The target was the flagellar protein FliL from Sedimenticola.

Target sequence: MLLSTLLIFTTLQLFAADSDNEESAGLAYYELTPSIVVNVKGRAKYIRCDVQLMTQDGSNLPAISLHAPALRHELLLLLSDQDGPKIRTTKGKEKLRKQALKALRRVMKELAGDEMIDDLFFTTYLVQ

Starting minibinder sequence: MNLDPKEFAKILFEISKKYGLSPGKAFFIANIIANKVLGKKKGLKVMRKFNLYFLEFQEEEAKQ

Computed backbone of the complex, before any changes:
Amino acid sequence: MLLSTLLIFTTLQLFAADSDNEESAGLAYYELTPSIVVNVKGRAKYIRCDVQLMTQDGSNLPAISLHAPALRHELLLLLSDQDGPKIRTTKGKEKLRKQALKALRRVMKELAGDEMIDDLFFTTYLVQ
Amino acid sequence: MNLDPKEFAKILFEISKKYGLSPGKAFFIANIIANKVLGKKKGLKVMRKFNLYFLEFQEEEAKQ
Repeated sequence: MLLSTLLIFTTLQLFAADSDNEESAGLAYYELTPSIVVNVKGRAKYIRCDVQLMTQDGSNLPAISLHAPALRHELLLLLSDQDGPKIRTTKGKEKLRKQALKALRRVMKELAGDEMIDDLFFTTYLVQ
Repeated sequence: MNLDPKEFAKILFEISKKYGLSPGKAFFIANIIANKVLGKKKGLKVMRKFNLYFLEFQEEEAKQ
């Protein structure tokens, strides 16, 4: 009873915080849309993934958004060079995540003069 | 009390399946909850572990 009421109240507050968080200059996320689907090497056929970029300074979002096509292109190049079976493993996934972060930080440094991107997360990740 | 990343990811995964939420939306909602409950720093640590488990649940679902 009390837990259910608390969850409802918390949900309503999260809705309001969601609006504030989207406009905040603090920590923010940028979703690269649509899903990335690209052929890979080895016995696997392709990878399908969705990517979220994190910045600790939300004022970076306009620049990240402006360069999203270049960031997406860099990801496509990186992914197409991967060995499918290798990136299916847990260790390979984490290595690829770190490689992708490094590659996108370099793109932002070159195009905007600042790396801006502090972390990268795969929210969907399927190698077939 | 504690926000266990694995149980948190399981809950959000099941909710996203039931209500048709995209993985990106589920991740966004989870991030808001973790940040609100634990604060930015602790929430970020939980979200990194959350994401690993969330992907594992996706893989298990896809094996069907």

All structures and outcomes described here were predicted computationally, and none was tested in the laboratory.

The first mutant changed I to F at position 33, in the binder's second helix, where the isoleucine had no stable contact with the target. It ranked about level with the starting design, which remained the running best. The new ring only grazed target L7 and T11, probably too lightly to matter.

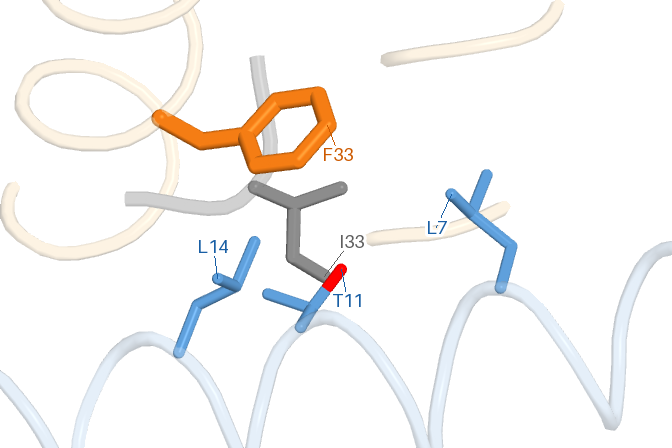
I to F at position 33, with the old side chain in gray, the new one in orange and target L7, T11 and L14 in blue. Throughout, dashed lines are the polar contacts of just the one model drawn; only those that persist from model to model count as bonds in the text.

In the same helix, F to Y at position 28 added a hydroxyl to a ring that rested against target E22. The predicted effect was neutral, and the substitution was dropped. The tyrosine found no lasting partner, which suggested that the contact with E22 had been worth little.

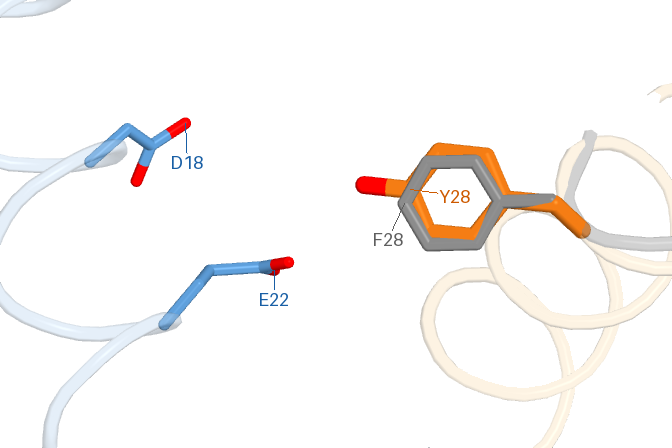
F to Y at position 28, beside target D18 and E22.

G to A at position 43 put a methyl group on a residue of the third helix that did not touch the target. The ranking hardly moved, and glycine was retained. Alanine made no contact either, and its usual advantage over glycine in helices brought no visible benefit.

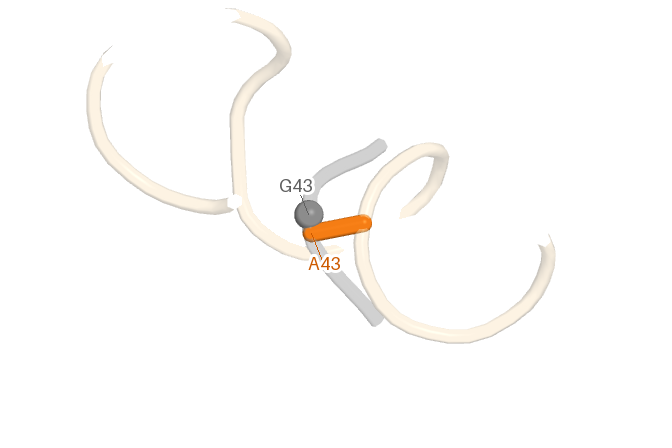
G to A at position 43, with no target residue near enough to show.

The next mutant carried P to Y at position 23, in the second helix, where the proline lay against target T123. The modelled interface improved greatly, and this became the running best. Y23 covered both T123 and T124 on a target strand, and the binder shifted. Its G24 gained a backbone hydrogen bond to target Q52 and its F28 settled against target L27 and A28, while its F27 and N31 left target Y29. A broad ring can cover more of a strand than proline can, though the gain may also have come from relieving proline's backbone constraint or from the new pose.

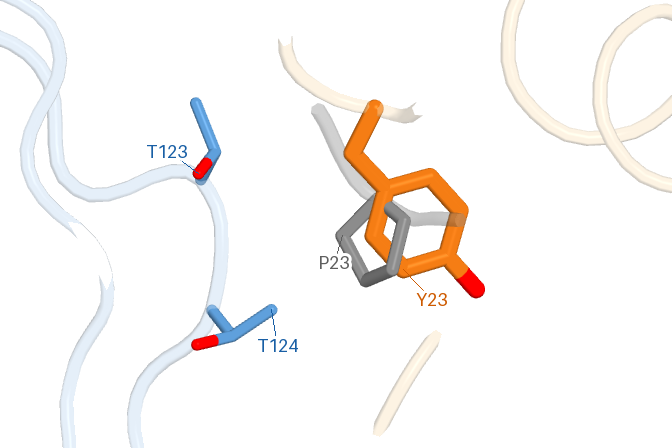
P to Y at position 23, with target T123 and T124.

With Y23 carried forward, I to M at position 32 replaced a second-helix side chain that touched target F15. This mutant ranked no better or worse and was set aside. The methionine met target S24 instead, apparently exchanging one minor contact for another.

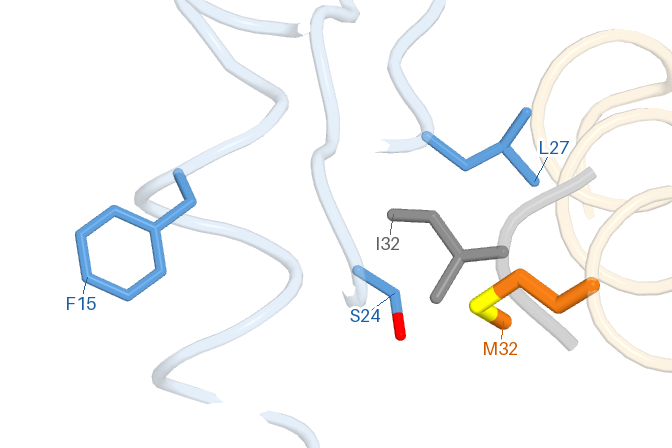
I to M at position 32, near target F15, S24 and L27.

N to M at position 2 altered the binder's N-terminal loop, where the asparagine had no regular partner on the target. The modelled interface was essentially unchanged, and the running best stood. Methionine also stayed clear of the target, so its hydrophobic side chain presumably had nothing there to bury against.

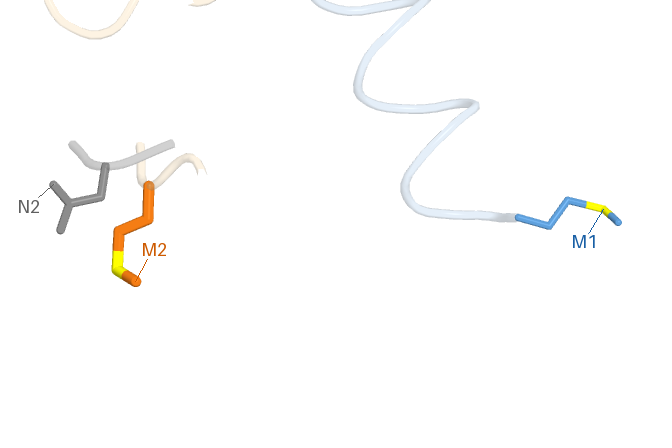
N to M at position 2, with target M1.

In the third helix, R to V at position 48 removed an arginine that formed a salt bridge with target D119 and lay along target R97, despite their shared positive charge. The predicted effect was strongly negative, so arginine stayed. The mutant could not be placed reliably on the target, leaving no new contacts to interpret. Valine is short, uncharged and poorly suited to helices, and the loss of the salt bridge was a likely cause.

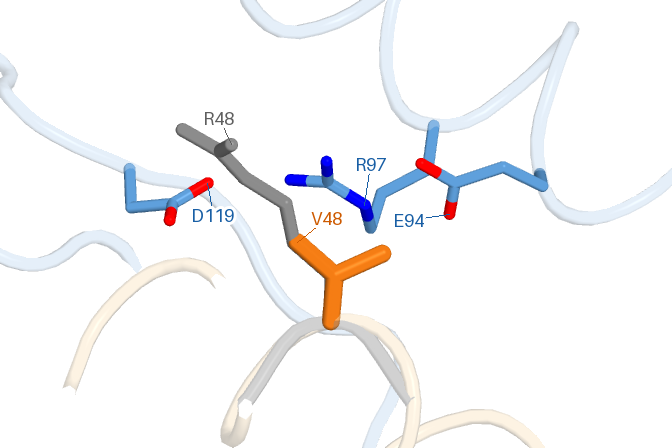
R to V at position 48, with the mutant overlaid on the earlier pose beside target E94, R97 and D119.

F to K at position 28 exchanged the ring that now sat against target L27, A28 and Y29 for a flexible, charged chain. It ranked far worse than the running best. The lysine held no contact and the pose shifted: binder F27 and N31 returned to target Y29, but binder G24 lost its hydrogen bond to target Q52. This largely nonpolar patch probably suited an aromatic ring much better than a charge that prefers water.

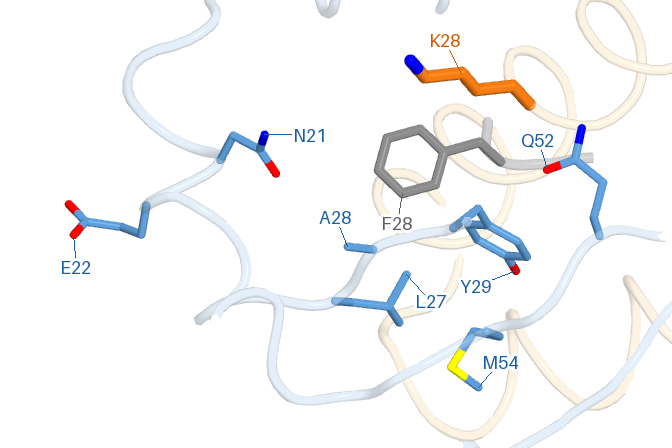
F to K at position 28, with target residues including L27, A28 and Y29.

Back in the N-terminal loop, L to F at position 3 enlarged a residue with no persistent target contact. The modelled interface deteriorated sharply, and leucine was kept. Phenylalanine had no such contact either, so the contacts did not explain this result.

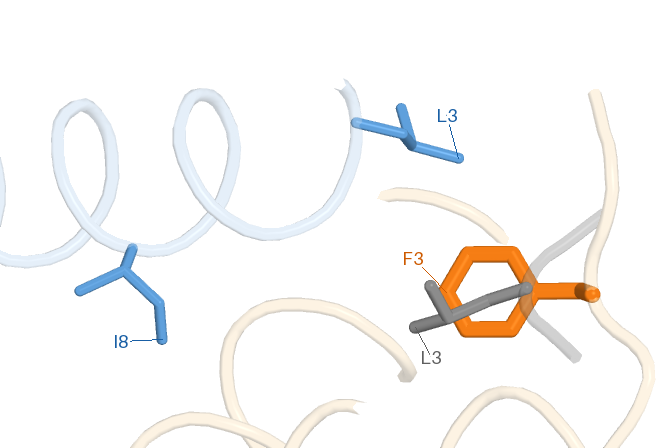
L to F at binder position 3, near the target's L3 and I8.

G to A at position 43 was then tried on the design containing Y23, where the glycine still did not touch the target. Here the predicted effect was large and negative. Alanine made no contact, yet the binder moved, separating its F28 from target L27 and A28 and its N31 from target F121. Since the same substitution had been neutral in the starting design, the cost seemed to depend on the background, perhaps because this pose was more sensitive to how the binder's helices fitted together.

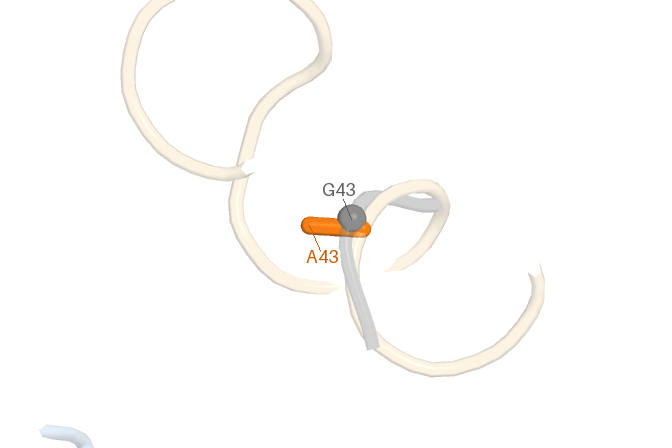
G to A at position 43, with the old binder overlaid on the new pose and no target residue in range.

N to S at position 51 shortened a third-helix residue that leaned on target F121 and hydrogen-bonded to the backbone of target F122. The mutant ranked worse and was not kept. Serine only brushed F121 and the hydrogen bond disappeared, as did contacts made by binder F28 and N31. Although polar, serine was probably too short to reach the strand's backbone.

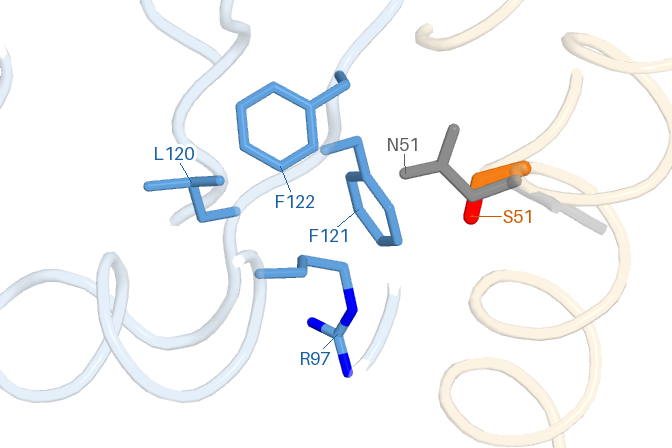
N to S at position 51, with target R97, L120, F121 and F122.

N to H at position 31 changed a second-helix residue that was in contact with target F121. The predicted effect was positive, and the mutant, carrying both Y23 and H31, became the running best. The histidine nestled among target L27, Y29 and M54 and hydrogen-bonded to Y29. In the shifted pose, binder F27 regained target Y29 and binder Q58 reached target T124 and the backbone of Y125, while the bond from binder G24 to target Q52 was lost. Histidine likely suited this site because it combines a flat surface for nonpolar neighbors with a nitrogen for hydrogen bonding.

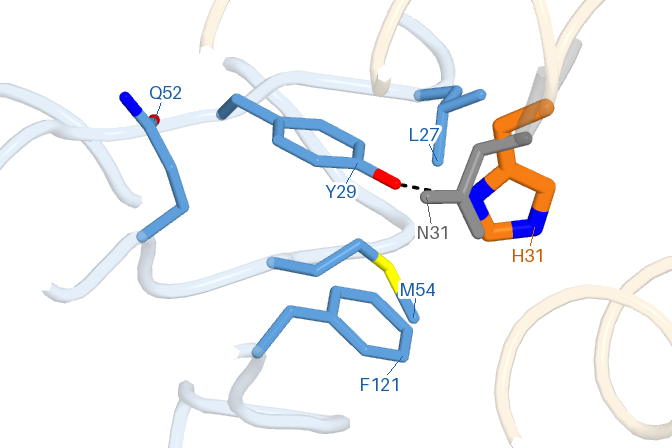
N to H at position 31, among target L27, Y29, Q52, M54 and F121.

On this background, F to Y at position 28 was tested again, with the phenylalanine now lying against target L27 and Y29. The two designs ranked about equally, and phenylalanine stayed. Tyrosine kept both contacts, suggesting that the ring did the work and the hydroxyl added little.

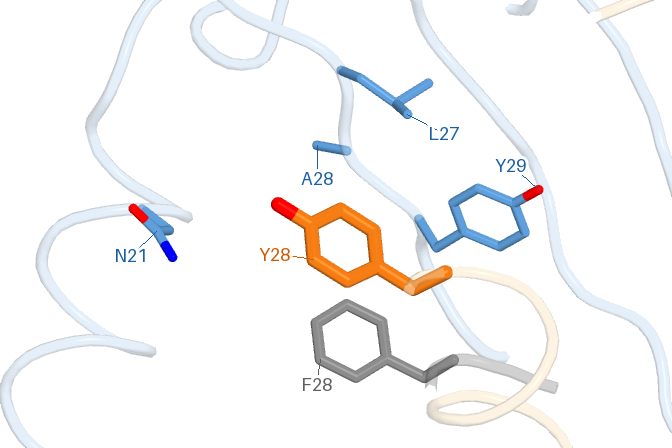
F to Y at position 28, beside target N21, L27, A28 and Y29.

L to Y at position 44 replaced a third-helix leucine seated against target M54 and D119. The modelled interface deteriorated, and the substitution was discarded. Tyrosine retained both neighbors and even added hydrogen bonds to target D119 and the backbone of D118, but binder L52 lost touch with target E94. The bulkier ring may have nudged the helix, and new hydrogen bonds often gain little when they merely replace bonds to water.

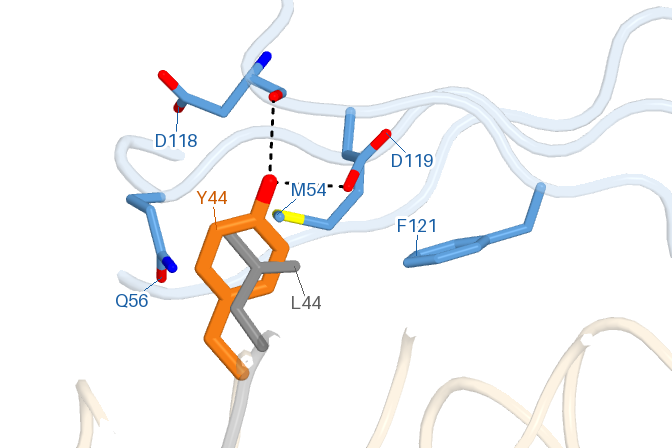
L to Y at position 44, with target M54, Q56, D118, D119 and F121.

N to Q at position 51 lengthened the amide side chain that touched target F121 and bonded to the F122 backbone. There was no appreciable predicted effect, so asparagine remained. Glutamine preserved both interactions and also rested against F122, while a shift in pose cost binder Q58 its bond to target Y125. An amide of either length seemed able to satisfy the strand.

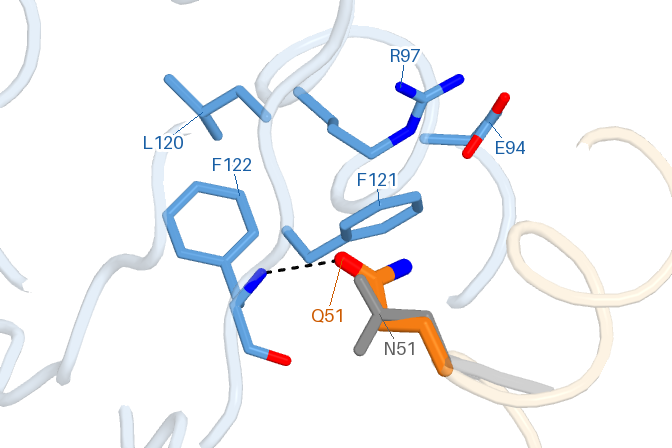
N to Q at position 51, with the old binder overlaid on the new pose near target E94, R97, L120, F121 and F122.

N to I at position 51 put a branched, nonpolar side chain in place of that same asparagine, the partner of target F121 and F122. This mutant ranked much worse than the running best. Isoleucine touched target Y29 and F121 but could not form the hydrogen bond, and binder L44, M47 and R48 parted from target M54, F121 and R97, respectively. Together with serine and glutamine, it pointed to the bond with the F122 backbone as the important feature of this position.

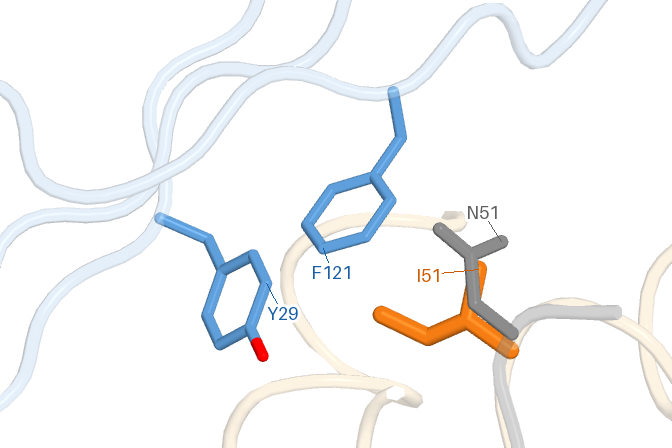
N to I at position 51, with the old binder overlaid on the new pose beside target Y29 and F121.

I to F at position 32 enlarged a second-helix residue that by now contacted target L27. The modelled interface neither improved nor deteriorated, and isoleucine was retained. The ring met target T11 instead, and binder F28 picked up target E22. As with methionine earlier, the partner changed without consequence, suggesting a tolerant position.

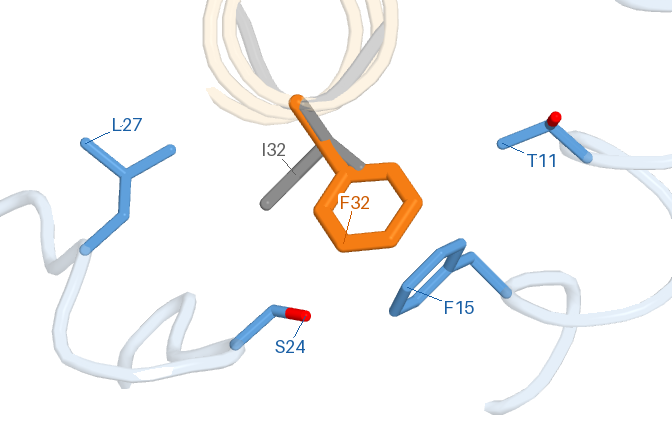
I to F at position 32, with the old binder overlaid on the new pose near target T11, F15, S24 and L27.

The best design overall combined P to Y at position 23 with N to H at position 31. It ranked far better than the starting design, and its interface was predicted with confidence.

Final sequence: MNLDPKEFAKILFEISKKYGLSYGKAFFIAHIIANKVLGKKKGLKVMRKFNLYFLEFQEEEAKQ

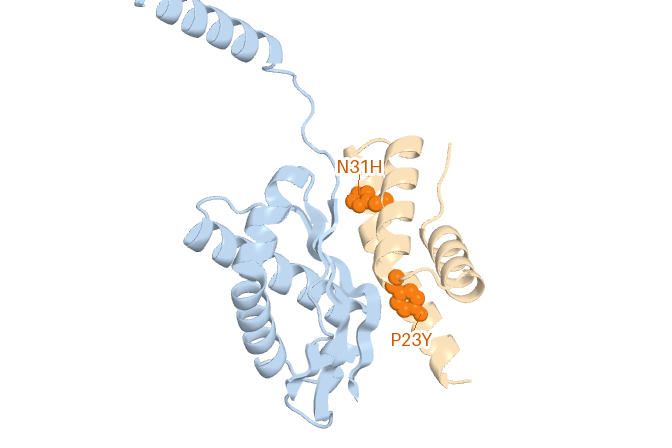
The final complex, with the target in pale blue, the binder in pale orange and the side chains that differ from the start as orange spheres.

The predictions favored a binder that laid rings from its second helix across the target's strands: tyrosine at position 23 over target T123 and T124, phenylalanine or tyrosine at 28 against target L27 and Y29, and histidine at 31 among target L27, Y29 and M54. On the third helix they favored leucine at 44 beside target M54, arginine at 48 paired with target D119, and an amide at 51 that reached the target's F122 backbone. Binder F27, M47 and L55 added nonpolar contact along target F121 to Y125, binder Q58 bonded to that strand's backbone, and binder E59 formed a salt bridge with target K93, although none of these was varied.

The predictions disfavored lysine at binder position 28, tyrosine at 44, valine at 48, and serine or isoleucine at 51. Substitutions at positions without target contacts brought no gain and were not always harmless: phenylalanine at 3 and alanine at 43 were both costly once Y23 was in place.